How does a binder grip a mostly helical surface where aromatic and aliphatic side chains lie beside a few charged ones? It has to bury the oily groups without leaving the polar ones short of partners. That is the problem posed by this site on a Nif11 domain-containing protein from Synechococcales, and the binder here is a nanobody. All structures and binding outcomes below are computed predictions, with no experimental measurement behind them.

Target sequence: MASDQFYLFAALASFSTEIQEKLRRVQTPEAILEIAAQHGYEITLEQLSYYADRLNGEHWIWVNKGEAWRKRFFAKERQLDLQSA

Starting nanobody: QVQLQESGGGSVQAGGSLTLSCAASGYDENYYMIGWFRQAPGKENEGVAAILLGSGGTTYADSVKGRFTISRDNAKDTVYLRMNSLKPEDTAIYYCASINIRRNPFGGFDYWGQGTQVTVSS

Here is the predicted structure of the unmutated complex.
């Protein structure tokens, strides 16, 4: 069920130029969750992070930026910094 | 080996309806997504609709939402695209395609049918 929403959102993102343009402009993983929710898909940061190394469309902001960049984009240390503040 | 065969294409007047069929075989349905794509002359291939074979979950391109319905026959390995309220801009070759979402969930659809022509006259 939860995995289905992620797969369906990823398919929609591959179909939709509008969504692709939005995805290219995100600055946080949470912004991606918001785009999915606007289109009726409830996805989680855990799902997005789990699948991120297998997402290869250029509309995913980390594609072609290397593993270190991708890991930093999703890093729990960024979230822990927010919690520590 | 996954095999896909489209049928049901044809000519229809604007406002009409058609149903396309995709006979699909050679896969474990729990891990496959079947999608319909279309290509009009001189235009890029665009996704139309997709269905998860395991759960039956669906998604649609904005340009067809509310007019097209993707479904499947649980007793048979057939996926349908019911197209209502057809417009001249729906004229295209329609392809069904599959992806094994376990192996390559987002790398593009791996297996494609040969296509079926849909022509909508004004």
């Amino acid at each position: 069920m939860a995995s289905d929403q992620f797969y369906l959102f990823a398919a929609l993102a591959s179909f939709s130029t509008e969504i692709q343009e939005k995805l290219r402009r995100v600055q946080t993983p949470e912004a991606i969750l918001e785009i999915a929710a606007q289109h009726g898909y409830e996805i989680t940061l855990e799902q997005l992070s789990y699948y991120a190394d297998r997402l290869n469309g250029e509309h995913w902001i980390w594609v072609n930026k290397g593993e270190a960049w991708r890991k930093r984009f999703f890093a729990k240390e960024r979230q822990l910094d927010l919690q520590s503040a | 080996q996954v095999q896909l065969q489209e049928s049901g294409g044809g000519s229809v007047q604007a406002g009409g309806s058609l149903t396309l069929s995709c006979a699909a075989s050679g896969y474990d349905e729990n891990y496959y997504m079947i999608g319909w794509f279309r290509q009009a002359p001189g235009k890029e291939n665009e996704g139309v609709a997709a269905i998860l074979l395991g759960s039956g979950g669906t998604t649609y391109a904005d340009s067809v939402k509310g007019r097209f319905t993707i479904s499947r026959d649980n007793a048979k390995d057939t996926v349908y695209l019911r197209m209502n309220s057809l417009k001249p801009e729906d004229t295209a070759i329609y392809y069904c395609a599959s992806i094994n979402i376990r192996r390559n969930p987002f790398g593009g659809f791996d297996y494609w049918g040969q296509g079926t022509q849909v022509t909508v006259s004004s």

Numbering runs sequentially along each chain, with no antibody scheme. At the start, the binder's Met33 (CDR1), Leu52 and Thr59 (CDR2) and Ile101 (CDR3) gather around the target helix bearing Tyr7, Leu8 and Ala11. Binder Phe37 (framework) and Ala50 (CDR2) meet target Phe15, while Phe106 (CDR3) lies among the target's Phe6, Tyr7, Ala10, Tyr51 and Leu55. Hydrogen bonds join binder Ser55 to target Asp4 and binder Thr59 to target Tyr41. Edits are all in the binder, and each variant is compared with the parent sequence, the best design up to that point.

Is the N30D/F109W variant predicted to be the better binder here? No, it is predicted to be comparable, and the parent sequence stays. Position 30 in CDR1 has no steady target contact as either Asn or Asp. In CDR3, the larger Trp109 only grazes the target's Ser14 and Phe15, while binder Phe106 loses target Tyr51. The extra ring surface seems to find little to cover.

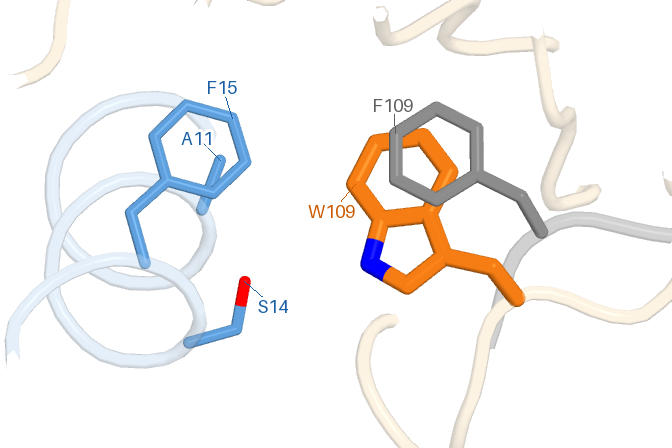
F109W near target Ala11, Ser14 and Phe15, with the old side chain gray, the new one orange and target residues blue. Here and below, any dashes link polar atoms that lie close in one sampled model; the discussion ignores those that don't recur across predictions.

Does L52S/T59M increase predicted binding, decrease it or leave it unchanged? It decreases it, and the variant has no reliable pose. In the parent sequence, Leu52 rests on the target's Asp4, Tyr7 and Leu8, and Thr59 touches Leu8 while hydrogen bonding to Tyr41. Serine offers far less nonpolar surface and methionine has no hydroxyl, so either edit could be responsible.

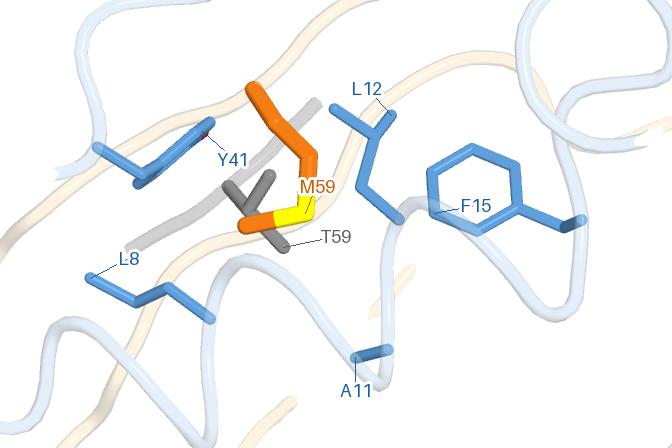
T59M with target Leu8, Leu12 and Tyr41.

Is the L52R/P105D/F106D variant predicted to bind the target more strongly? No, it appears to bind more weakly, and cannot be placed with confidence. Three nonpolar contact residues become charged, including Pro105, which lay against target Arg54. An aspartate might in principle pair with that arginine, but burying charge in the oily surroundings of Phe106 is probably costly.

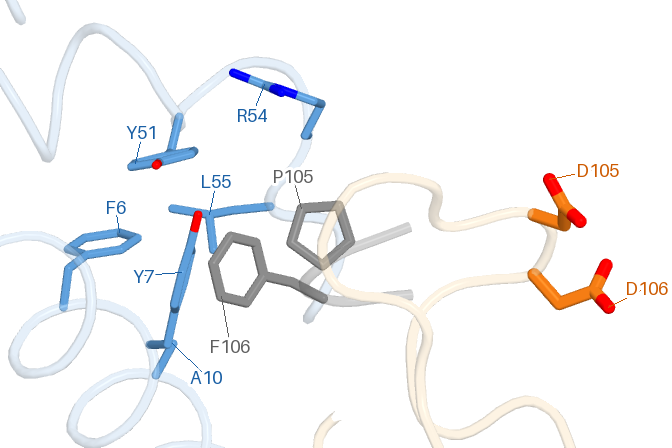
F106D/P105D laid onto the parent's pose, with target Phe6, Tyr7, Tyr51 and Arg54.

Is I99K/I101V/P105G predicted to make a better binder? Yes, and it becomes the parent sequence. In CDR3, position 99 stays free of steady contact, Val101 keeps the contact with target Tyr7, and Gly105 gives up target Arg54 to brush Tyr7. In CDR2, the Thr58 backbone gains a hydrogen bond to target Tyr41, while Leu52 leaves Tyr7. A trimmer, more flexible loop may let the binder settle differently, though no single edit can be credited.

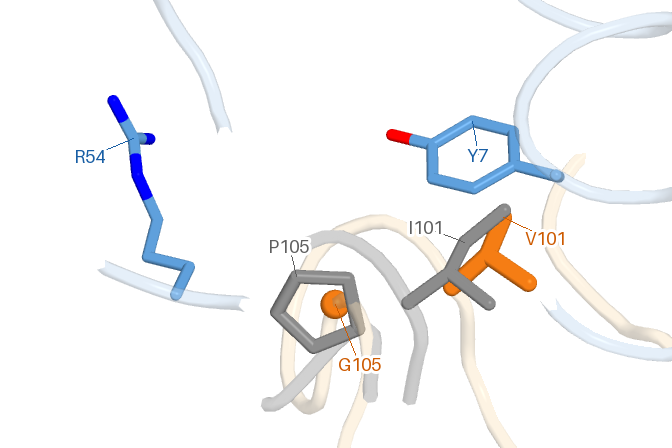
I101V/P105G beside target Tyr7 and Arg54.

How should the predicted effect of A50K/L52Y/T59N on binding be classified? As a large decrease, with no dependable pose. Lysine puts a long, charged chain where little Ala50 met target Phe15. Tyrosine brings a ring to the contact with target Asp4 and Leu8, and asparagine lacks the methyl group of Thr59. Crowding and added polarity along this helix are both plausible causes.

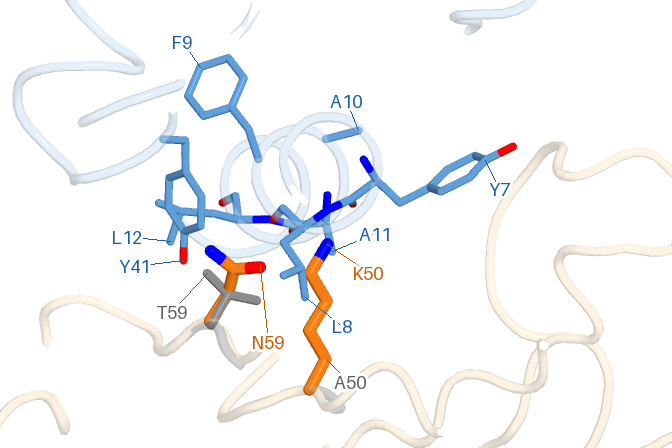
T59N/A50K laid onto the parent's pose, with target Leu8, Ala11, Leu12 and Tyr41.

Is L52Q/S55L/F106A expected to strengthen binding? No, this variant appears to bind far more weakly, and the model cannot settle on a complex. Position 52 turns polar beside target Leu8, and position 55 loses the hydroxyl that bonded to target Asp4. Alanine also removes the ring that reached from target Phe6 and Tyr7 across to Tyr51, Arg54 and Leu55, presumably leaving a gap.

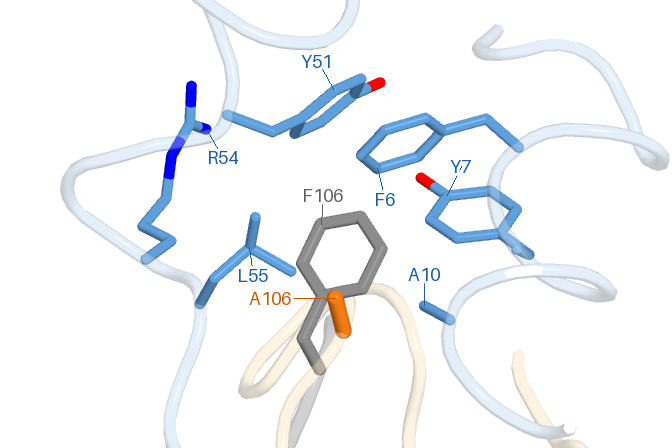
F106A among target Phe6, Tyr7, Ala10, Tyr51 and Leu55.

Does G57Q/T59W/F106H give the better predicted binder? No, it is predicted to be worse. The pose shifts, with CDR2's Gln57 skimming target Tyr41 and Trp59 moving to target Leu12, giving up Leu8 and the Tyr41 hydrogen bond. His106 merely grazes target Arg54 and Asn56, suggesting that a smaller, polar ring suits the hydrophobic patch poorly. Binder Lys99 gains target Ala11, but Met33 loses target Tyr7, and both Leu52 and Ser55 lose target Asp4.

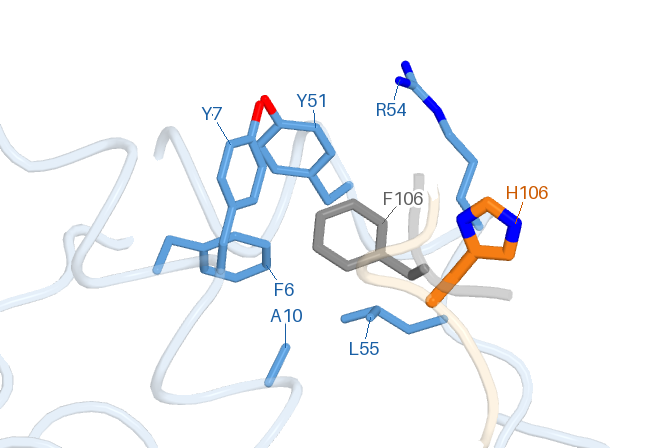
F106H with target Phe6, Tyr7, Tyr51, Arg54 and Leu55.

With L52F/G57H/T59Q, is computed binding increased, decreased or unchanged? Decreased. Phe52 keeps target Leu8 but loses Asp4, His57 has no steady contact, and Gln59 moves to target Leu12. In the shifted pose, binder Met33 trades target Tyr7 for Phe15, and Asp62 gains packing and a backbone hydrogen bond with target Glu18. However, the hydrogen bonds from binder Ser55, Thr58 and Thr59 are gone, as though the larger side chains push CDR2 out of register.

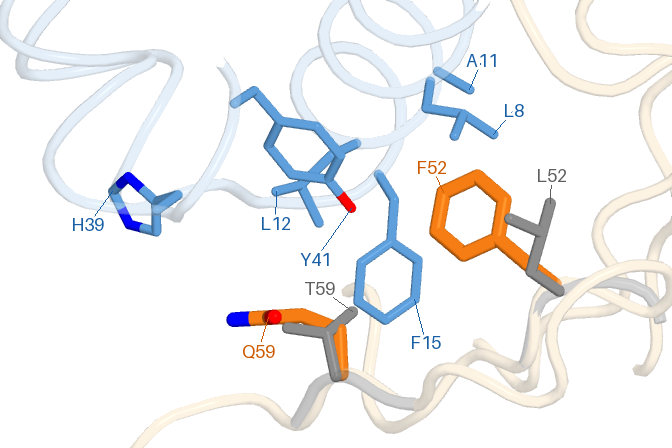
T59Q/L52F with the old binder laid onto the new pose, beside target Leu8, Leu12, Phe15 and Tyr41.

Is the T58L/F106W variant predicted to bind more strongly? No, it appears to bind more weakly. Leu58 preserves the bond to target Tyr41, which runs through the backbone. Trp106 contacts the target's Ala10, Ala11 and Leu55 and forms backbone hydrogen bonds with Arg54 and Asn56, but leaves Phe6, Tyr7 and Tyr51. Those aromatic neighbors may be worth more than the new bonds, although the edit at 58 could also contribute.

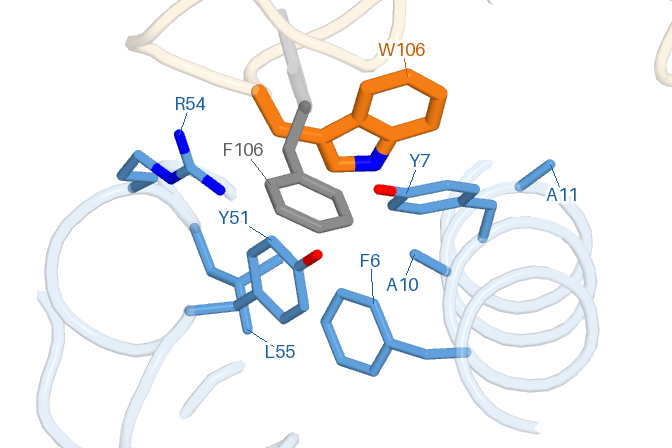
F106W with target Phe6, Tyr7, Ala10, Ala11, Tyr51 and Leu55.

Is M33A/V101I/D110E predicted to improve on the parent sequence? No, it is predicted to be far worse, with no trustworthy pose. Met33 covered target Tyr7 and Ala11, a reach that alanine lacks. That loss is the likeliest cause, since the starting design could dock with Ile101 and CDR3's Asp110 had no steady target contact.

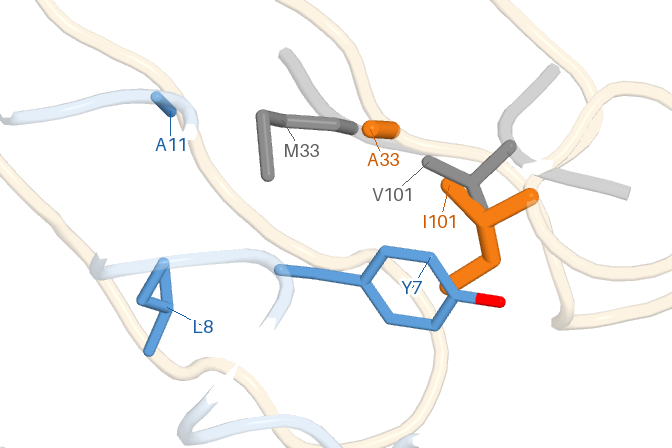
M33A/V101I facing target Tyr7, Leu8 and Ala11.

Does E29L/N30D/D110E raise predicted binding, lower it or leave it alone? It raises it, and all three edits pass into the parent sequence. Neither the CDR1 positions 29 and 30 nor position 110 touches the target steadily, before or after, so the contacts do not explain the gain.

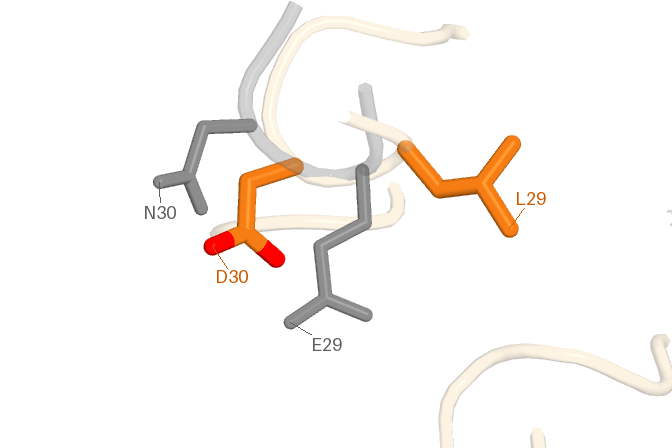
E29L/N30D, with no target residue close enough to be drawn.

Is stronger binding predicted for A50M/V101W? No, it appears weaker. Met50 still meets target Phe15. Trp101 spreads over target Asp4, Tyr7 and Leu8, but lacks the backbone hydrogen bond that Val101 makes to Tyr7 in the current parent sequence. Binder Thr59 slides from target Leu8 to Leu12 and loses its Tyr41 bond, and Arg102 loses its contact with target Met1. The added bulk seems to disturb existing contacts.

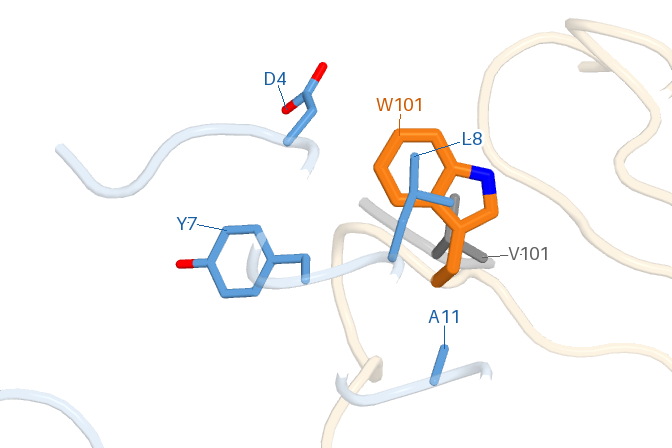
V101W with the old binder laid onto the new pose, against target Asp4, Tyr7 and Leu8.

Is the L52I/G108E variant predicted to be the better binder? Yes, and it is carried forward as the parent sequence. Ile52 touches target Asp4 and Leu8 just as leucine did, Glu108 in CDR3 has no steady contact, and binder Phe106 gains target Ala2. Isoleucine keeps the size and nonpolar character while branching closer to the backbone, which may refine the fit, but its share cannot be separated from that of Glu108.

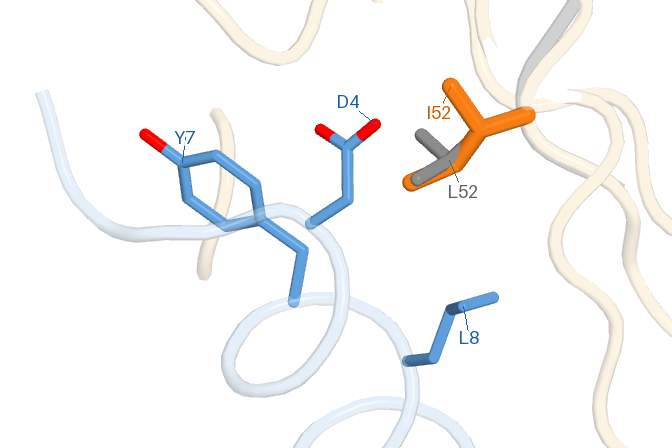
L52I beside target Asp4, Tyr7 and Leu8.

Is the predicted effect of G57L/T59S/R102D an increase, a decrease or no change? A large decrease. Leu57 only skims target Leu8, as glycine did, and Asp102 loses target Met1. Ser59 retains a hydroxyl yet holds neither target Leu8 nor Tyr41, hinting that threonine's methyl helps position it. As the pose shifts, binder Phe109 gains target Phe15, but Thr58 loses its bond to target Tyr41 and Phe106 loses target Ala2.

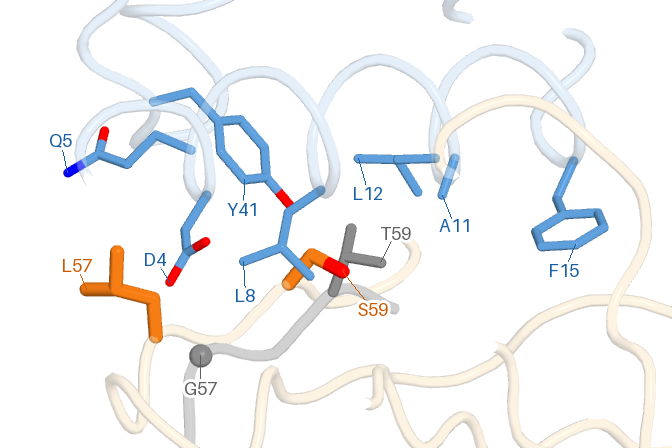
T59S/G57L near target Leu8, Leu12 and Tyr41.

Is I52L/K99Y/G105P predicted to tighten binding? No, binding appears much weaker. Leu52 keeps target Asp4 but not Leu8, Tyr99 lightly touches target Tyr7 and Ala11, and Pro105 presses on Tyr7. Binder Thr59 gains target Phe15, while Arg102 and Phe106 lose target Met1 and Ala2, respectively. A bulkier, stiffer CDR3 may fit the target's N-terminus less well, since Leu52 was tolerated in earlier parents.

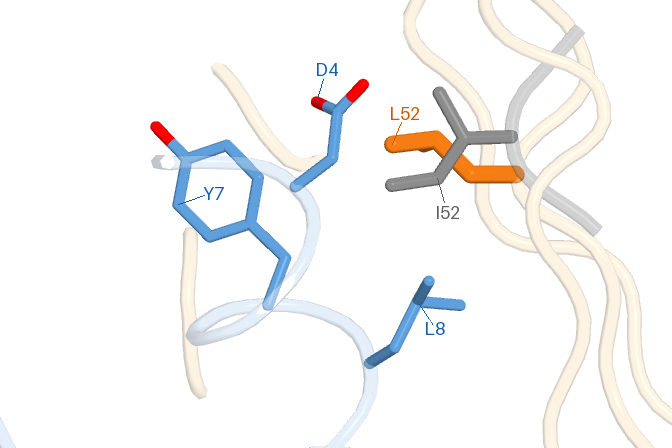
I52L with target Asp4, Tyr7 and Leu8.

Does I52S/T59N yield a better predicted binder? No, a far worse one, for which no convincing pose emerges. Both original side chains lay against target Leu8, and both replacements are more polar. The likely cost is the nonpolar cover over that leucine, perhaps along with the hydrogen bond to target Tyr41.

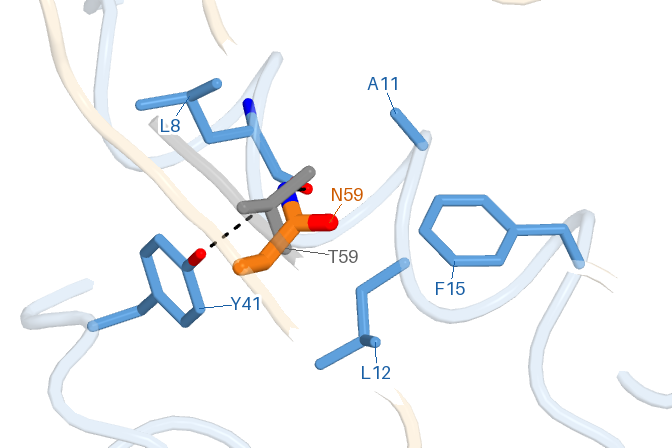
T59N near target Leu8, Leu12 and Tyr41.

Does M33Q/I52L/V101I increase predicted binding, decrease it or leave it unchanged? It decreases it sharply. Met33 covered the target's Tyr7, Leu8 and Ala11, whereas Gln33 only brushes Tyr7 and Ala11. Leu52 adds target Tyr7, Ile101 adds target Met1 but loses the backbone bond to Tyr7, and Phe106 loses target Ala2. Glutamine is about as long as methionine, so its polar amide is a reasonable suspect, though the other edits may share the cost.

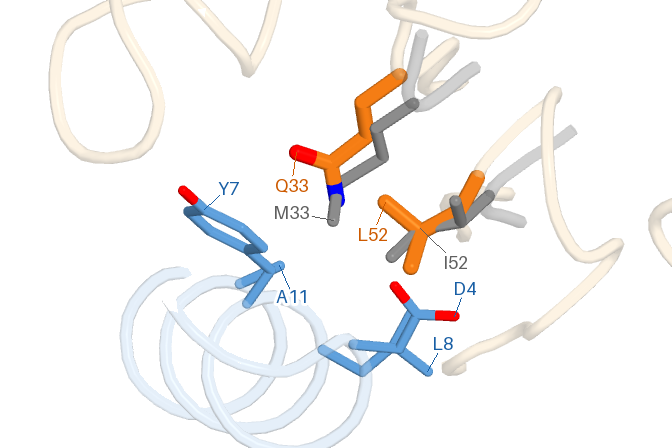
I52L/M33Q against target Asp4, Tyr7, Leu8 and Ala11.

The best design overall carries E29L/N30D/L52I/I99K/I101V/P105G/G108E/D110E. It is predicted to bind far better than the starting nanobody, and its interface is modelled with confidence.

Final nanobody: QVQLQESGGGSVQAGGSLTLSCAASGYDLDYYMIGWFRQAPGKENEGVAAIILGSGGTTYADSVKGRFTISRDNAKDTVYLRMNSLKPEDTAIYYCASKNVRRNGFGEFEYWGQGTQVTVSS

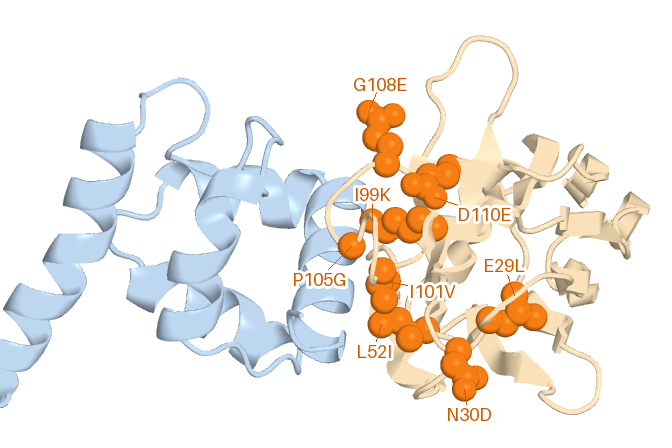
The final complex, with the target pale blue, the binder pale orange and side chains that differ from the start as orange spheres.

What, then, does this target want from a binder? Every variant combines edits, so preferences at single positions are inferences. The predictions favor moderately sized nonpolar side chains around the target's Tyr7, Leu8 and Ala11: Met33, Ile52 (with leucine workable) and Val101. They favor Phe106 in the patch formed by target Phe6, Tyr7, Ala10, Tyr51 and Leu55, with a flexible Gly105 beside it and Arg102 reaching target Met1. Binder Phe37 and a small Ala50 cover target Phe15.

The favored polar contacts are binder Ser55 to target Asp4, and the Thr58 backbone and Thr59 to target Tyr41. Threonine seems to suit position 59 because it offers both a hydroxyl and a compact nonpolar surface for target Leu8. The predictions argue against polar or truncated side chains at 33, 52 and 106, against replacing Thr59, and against extra bulk at 50, 52, 101 and 106, where new contacts tend to come at the expense of established ones.